Mutations in a nanobody modelled against a Vibrio vulnificus EAL domain-containing protein

Target sequence: MKFYIDNYEVSFVFQPIIKNGLKISSEALIRINGVDDIEKFVRSRDCKELDSFVINSLYLLIDKYSEEYVSINVSSCSLECCDFINECIELFHDRKIILEMTEYCKISNVEVLNNNIKNLNNNGIHVFLDDFGKEFNVSSLIYQVNFNGVKIDKEFIDKIDVDFNRYKYLVCLNVNYLNLAIKI

Starting nanobody sequence: QVQLQESGGGLVQAGGSLRLSCAASGNVTRRDIMGWYRQAPGKEREFVASIFNTVVPDYADSVKGRFTISRDNAKNTVYLQMNSLKPEDTAVYYCAVRNVPRRGEPEGYIYWGQGTQVTVSS

The target site is largely helical, taking in Phe53, Asn56, Tyr59, Leu60, Glu87, Glu90 and Leu91, and is bordered by the N-terminal strand and loops around Tyr65 and Asp94. Numbering is sequential along each chain, with no antibody scheme, and all mutations are in the nanobody. Structures and binding outcomes alike are computer predictions, not measurements. Each round is compared with the reference, the best design so far.

The first round puts phenylalanine in place of Arg31 (CDR1) and valine in place of Arg102 (CDR3). Predicted binding is reduced. Phe31 rests against target Glu90 and Leu91 but cannot keep arginine's hydrogen bond to Tyr59, and Val102 loses the salt bridge to target Asp94. Either polar loss could contribute.

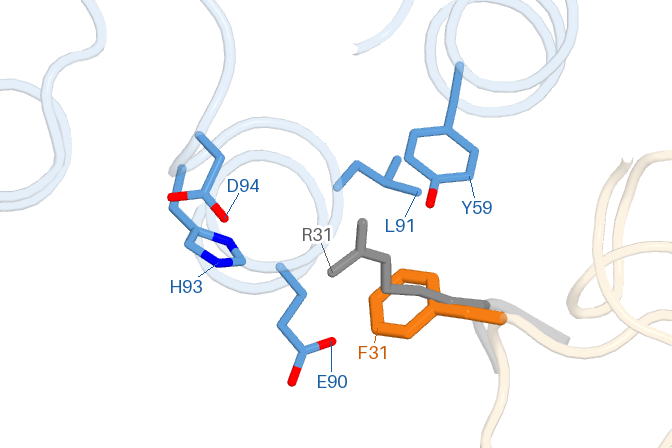
Phenylalanine in place of Arg31 near target Tyr59, Glu90 and Leu91, with the old side chain gray, the new one orange and target residues blue. In every panel, a dashed line is a polar contact in that particular model; the description keeps to bonds found in a majority of the models.

With glycine in place of Arg31 and arginine in place of Phe52 (CDR2), computed binding goes down sharply. No reliable binding arrangement emerges. Phe52 lies against target Asn56, Tyr59, Leu60 and Leu91, a mostly nonpolar patch that probably suits a charge poorly, while glycine removes the side chain that reached Tyr59.

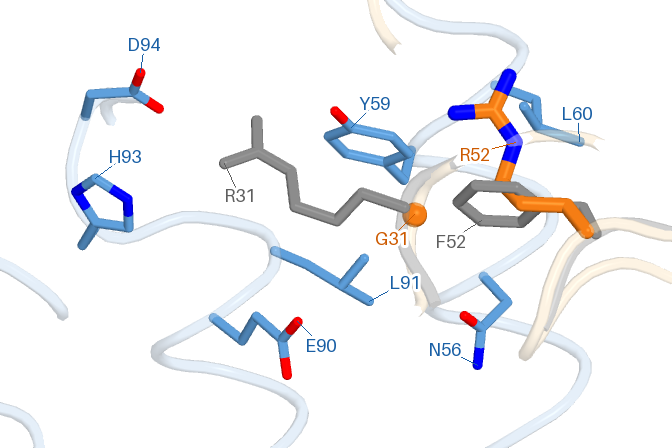
Arg52 and Gly31, overlaid on the earlier pose, near target Tyr59, Leu60 and Glu90.

Three CDR2 mutations follow: isoleucine in place of Phe52, glutamine in place of Asn53 and proline in place of Val56. They are predicted to be very harmful, and the nanobody's placement becomes uncertain. Asn53 had hydrogen-bonded to target Asn56 and Glu87, and Val56 had touched target Phe3 and Leu60. Altered side-chain reach or proline's backbone constraint could spoil this fit.

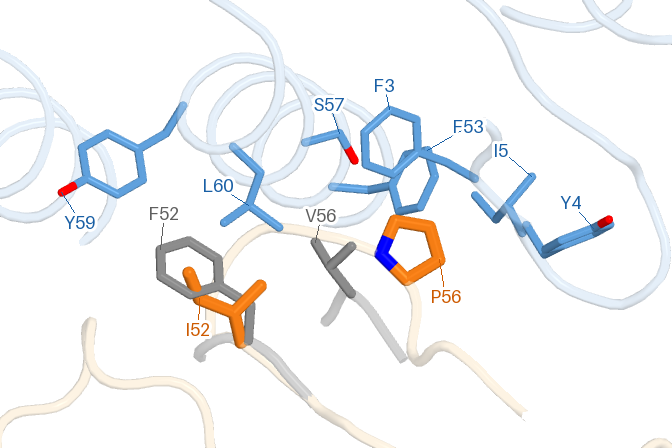
Ile52 and Pro56, overlaid on the earlier pose, near target Phe3, Tyr59 and Leu60.

Isoleucine in place of Val55 and alanine in place of Pro57, both in CDR2, come with serine in place of Arg102. Predicted binding is improved, and this design becomes the reference. Ile55 adds target Ser52 to its contacts with Phe53 and Asn56. Ala57, which has the amide hydrogen that proline lacks, forms a backbone-to-backbone hydrogen bond with target Tyr4. Ser102 keeps the backbone bond to target Tyr65, so the lost salt bridge appears dispensable here.

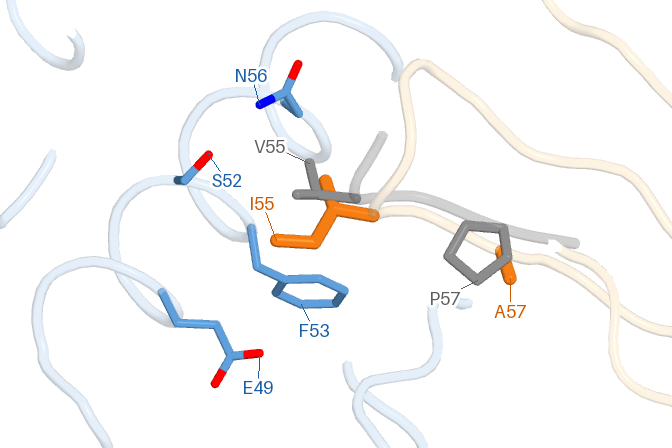
Ile55, from the design also carrying Ala57, beside target Ser52, Phe53 and Asn56.

Glutamine in place of Phe52 and asparagine in place of Val56 are predicted to destabilize the complex severely. No dependable pose is found. Both amides replace nonpolar groups that covered target Phe3, Phe53, Tyr59 and Leu60, where they would probably find few hydrogen-bond partners.

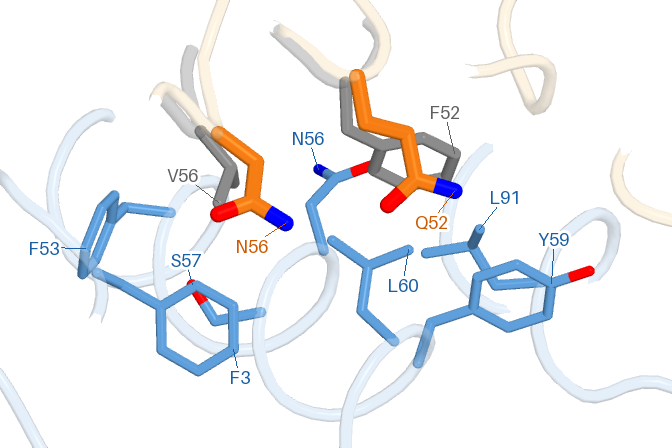
Asn56 and Gln52, overlaid on the earlier pose, near target Phe3, Phe53 and Leu60.

The next round puts lysine in place of Arg31 and isoleucine in place of Ala57. Computed binding goes up, and both are carried forward. Arginine's salt bridge with target Glu90 gives way to a lysine hydrogen bond with that residue's backbone and packing against Tyr59. Ile57 loses the bond to target Tyr4 and only grazes the N-terminus, but neighbouring Asp58 gains a hydrogen bond to the backbone of target Lys2. These exchanges do not clearly explain the gain.

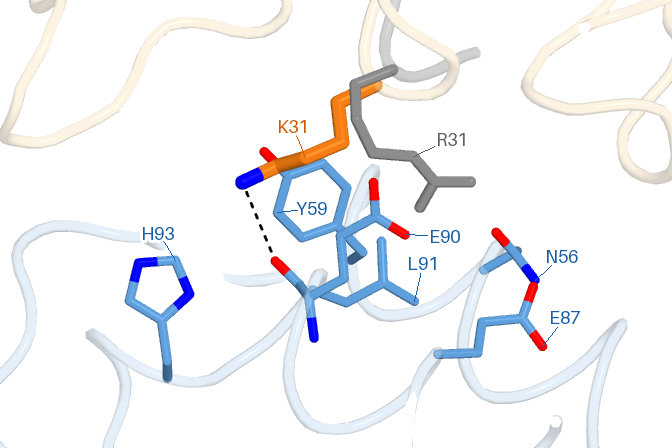
Lysine in place of Arg31, near target Tyr59 and Glu90.

With serine in place of Phe52, glycine in place of Asp58 (CDR2) and alanine in place of Val100 (CDR3), predicted binding is greatly reduced. The complex has no well-defined geometry. All three side chains shrink. Val100 made only light contact, so losing the Phe52 ring or the bond from Asp58 to target Lys2 seems more consequential.

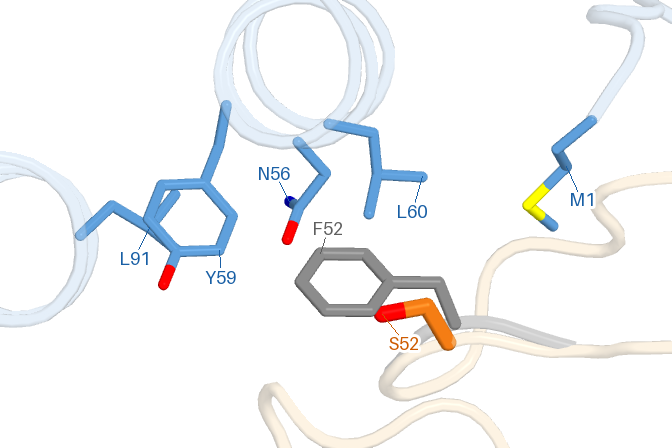
Ser52, overlaid on the earlier pose, near target Tyr59, Leu60 and Leu91.

Phenylalanine in place of Lys31, proline in place of Ile57 and threonine in place of Asp58 are predicted to be strongly harmful. The model cannot place this variant with confidence. The bonds to the target backbone at Glu90 and Lys2 are both at risk. Phe31 and Pro57 coexisted in a defined complex in the first round, so neither precludes one in every setting.

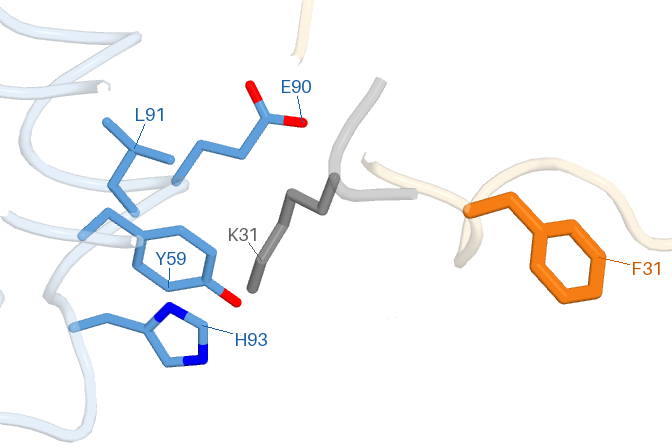
Phe31, overlaid on the earlier pose, near target Tyr59 and Glu90.

Computed binding goes down with valine in place of Ile55 and isoleucine in place of Val100. The shorter Val55 touches target Asn56 instead of Phe53, while Ile100 settles against target Tyr59, and Val56 loses target Leu60. Reduced nonpolar contact in CDR2 may outweigh the CDR3 gain.

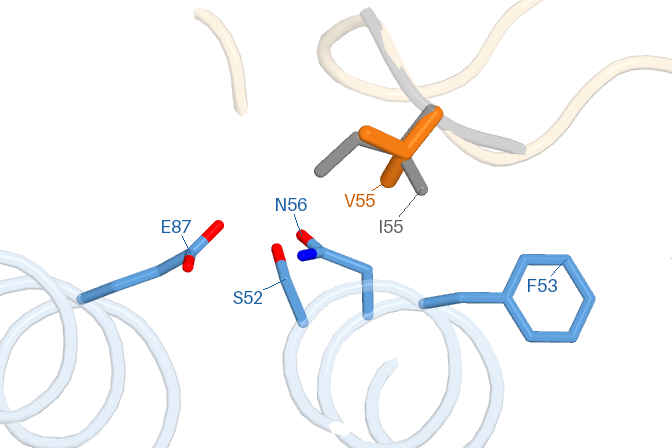
Valine in place of Ile55, near target Phe53 and Asn56.

Phenylalanine in place of Asp58 and aspartate in place of Gly104 (CDR3) are predicted to stabilize the complex, giving a new reference. Position 58 trades its bond to target Lys2 for packing against Met1, Phe3 and Leu60, a hydrophobic cluster suited to an aromatic ring. Where glycine had no steady contact, Asp104 hydrogen-bonds to target His93, despite the like charge of nearby Asp94. Arg103 also gains a bond to the backbone of target Asp94. Either mutation may account for the benefit.

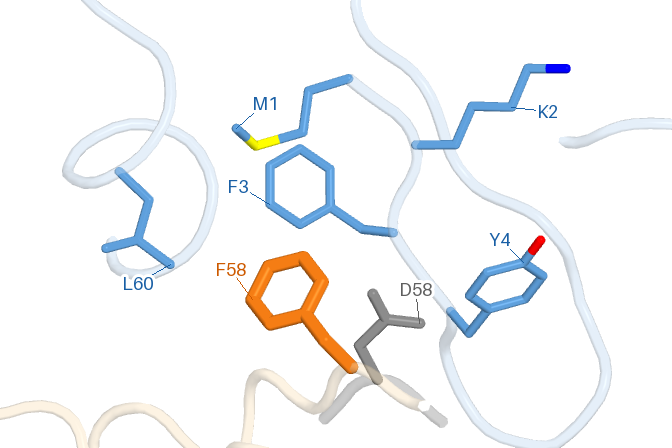
Phenylalanine in place of Asp58, beside target Met1, Phe3 and Leu60.

Glutamate in place of Lys31, histidine in place of Pro101 (CDR3) and lysine in place of Asp104 come next. Predicted binding is sharply reduced. Glu31 brings a negative charge close to target Glu90, Lys104 loses target His93, and Ser102 no longer bonds to target Tyr65. His101 gains a bond to the backbone of target Tyr59, apparently too little compensation.

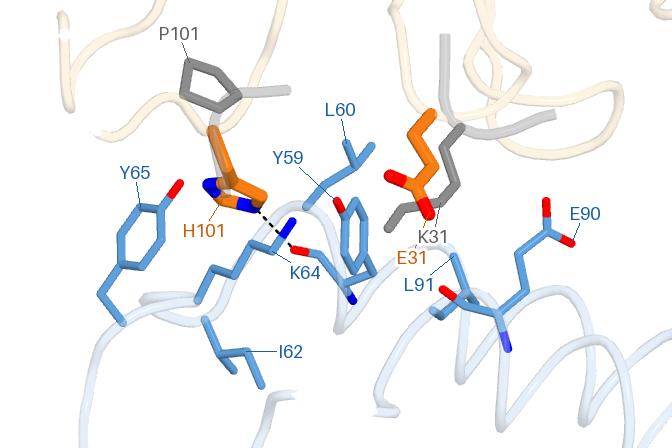
Glu31 and His101, near target Tyr59, Lys64 and Glu90.

Tyrosine in place of Arg103 and glutamate in place of Asp104 are predicted to be harmful. Tyr103 retains the contacts with target Tyr65 but loses the salt bridge to Glu67 and the hold on Asp94. Glu104 interacts much as aspartate did, suggesting that the cost lies in removing a positive charge between two acidic target residues.

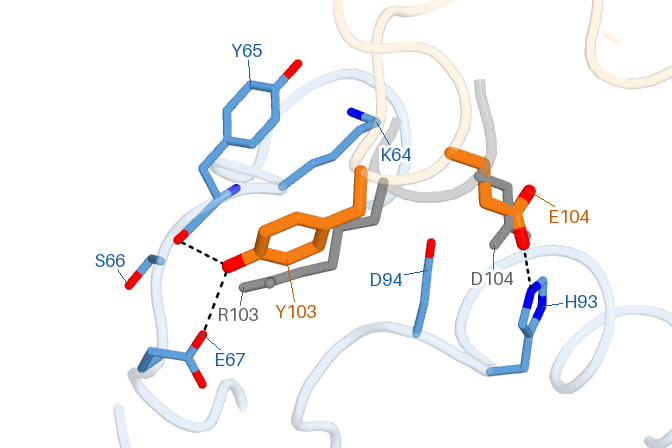
Tyr103 and Glu104, near target Tyr65, Glu67, His93 and Asp94.

With isoleucine in place of Arg30 (CDR1) and aspartate in place of Phe52, computed binding goes down steeply. No trustworthy pose remains. Arg30 only brushed target Glu90, so the likelier cause is a carboxylate facing target Leu60 and Leu91.

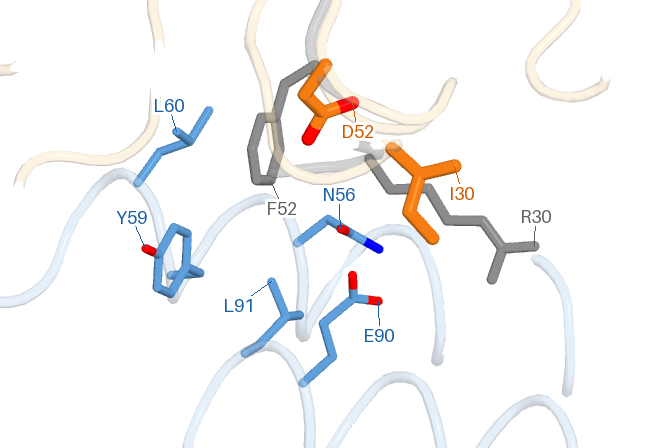
Asp52 and Ile30, overlaid on the earlier pose, near target Leu60, Glu90 and Leu91.

Phenylalanine in place of Lys31, glutamine in place of Ile55 and tryptophan in place of Val56 are predicted to destabilize the complex greatly. The binding mode is unresolved. Tryptophan may overfill valine's space by target Phe3 and Leu60, although the polar Gln55 and the removal of lysine could also contribute.

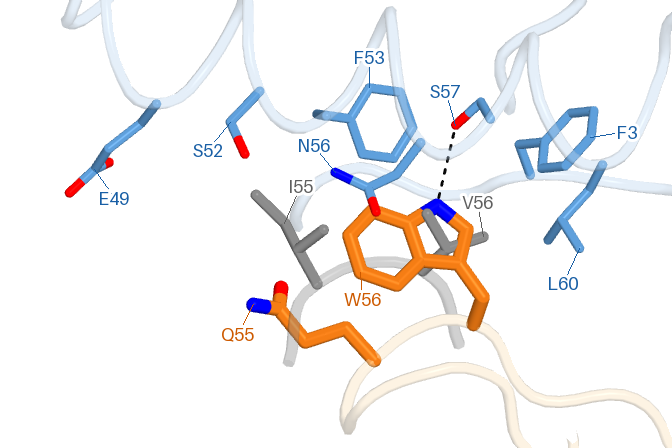
Trp56 and Gln55, near target Phe3, Phe53 and Leu60.

Leucine in place of Phe58 is paired with tryptophan in place of Ser102. Predicted binding is much reduced. Leu58 still meets target Met1 and Phe3 but no longer reaches Leu60. Trp102 makes little contact, and both it and Arg103 lose their bonds to target Tyr65, suggesting that its bulk displaces CDR3.

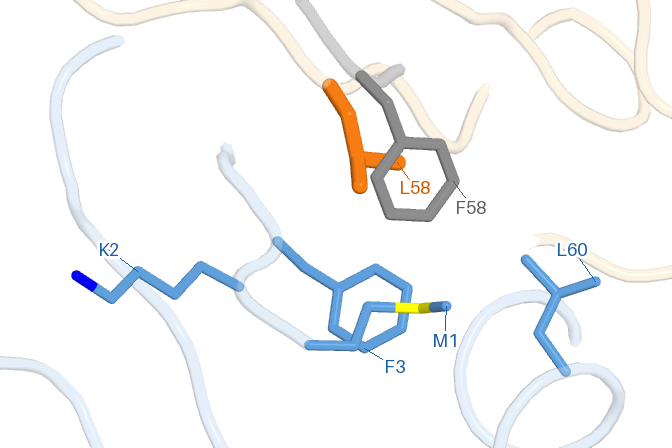
Leucine in place of Phe58, near target Met1, Phe3 and Leu60.

With isoleucine in place of Val56 and valine in place of Asp104, computed binding goes down. Ile56 keeps valine's contacts and adds target Phe53. However, Val104 cannot hydrogen-bond to target His93, and Arg103 lets go of target Asp94. These polar losses may matter more than relieving the charge repulsion.

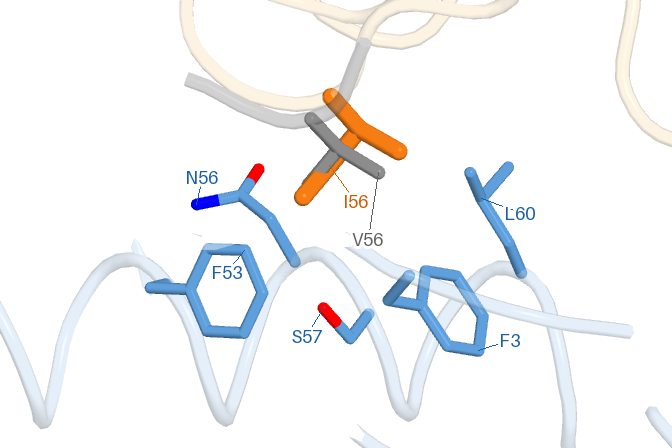
Isoleucine in place of Val56, beside target Phe3, Phe53 and Leu60.

Tyrosine in place of Lys31 and valine in place of Phe52 are predicted to be highly harmful. The nanobody finds no convincing position. Valine is nonpolar but probably too small to span target Tyr59, Leu60 and Leu91, and tyrosine removes the positive charge beside target Glu90.

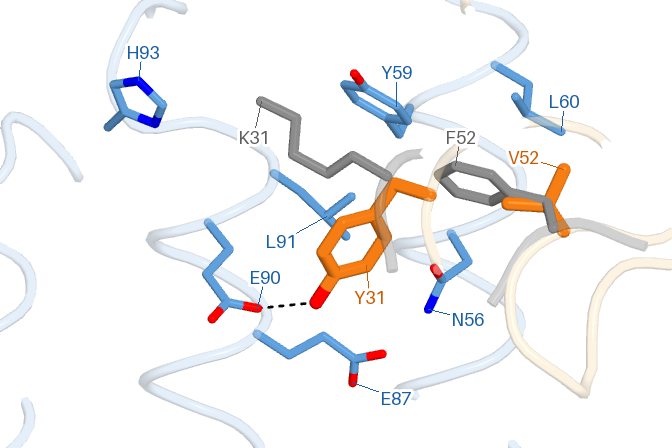
Tyr31 and Val52, overlaid on the earlier pose, near target Tyr59, Glu90 and Leu91.

Glycine in place of both Phe58 and Arg103 leaves predicted binding markedly reduced. Gly58 abandons the target's hydrophobic N-terminal cluster, and Gly103 retains only a faint contact with target Tyr65. New bonds from Ile57 to target Tyr4 and from Asp61 to target Lys2 apparently cannot make up the loss.

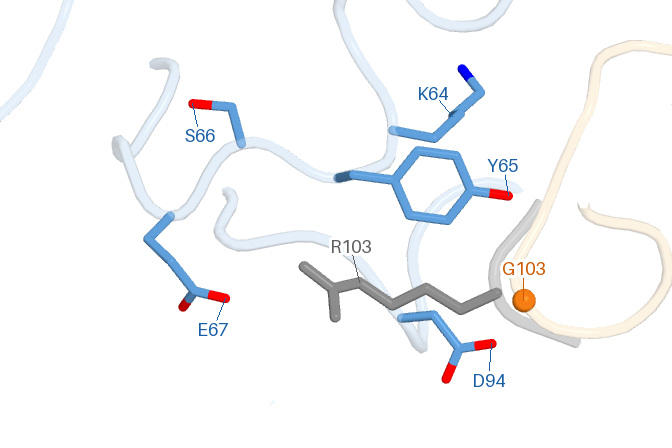
Glycine in place of Arg103, near target Tyr65, Glu67 and Asp94.

The best design comes from the tenth round and carries Lys31, Ile55, Ile57, Phe58, Ser102 and Asp104. Its predicted binding is greatly improved over the start, and its interface is modelled with confidence.

Final nanobody sequence: QVQLQESGGGLVQAGGSLRLSCAASGNVTRKDIMGWYRQAPGKEREFVASIFNTIVIFYADSVKGRFTISRDNAKNTVYLQMNSLKPEDTAVYYCAVRNVPSRDEPEGYIYWGQGTQVTVSS

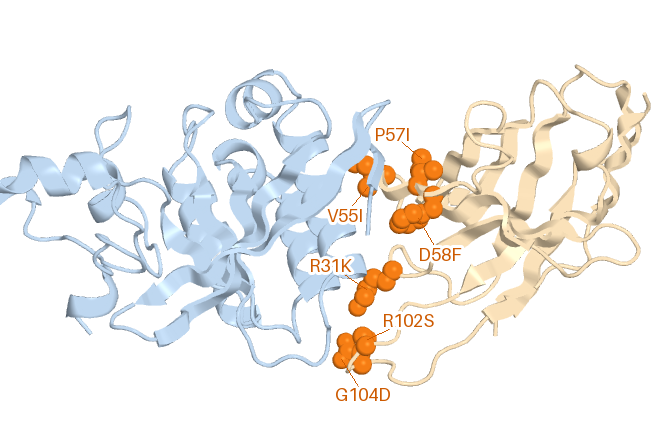
The whole final complex, with the target pale blue, the nanobody pale orange and side chains that differ from the start as orange spheres.

The predictions favor a nonpolar CDR2 against this target: Phe52 on Tyr59, Leu60 and Leu91, Phe58 on Met1, Phe3 and Leu60, and the compact, branched Ile55 and Val56 along the helix bearing Phe53. Around this core they favor polar side chains: Lys31 by target Glu90, Asn53 by target Asn56 and Glu87, Arg103 between target Glu67 and Asp94, and Asp104 by target His93. A small residue at 102 leaves the backbone bond to target Tyr65 intact.

The predictions disfavor replacing Phe52, since every such variant loses its defined pose. They also disfavor polar or very bulky residues at 55 and 56, smaller residues at 58, acidic or aromatic residues at 31, tryptophan at 102 and removal of Arg103. Because every round combines mutations, these preferences for individual positions remain inferences.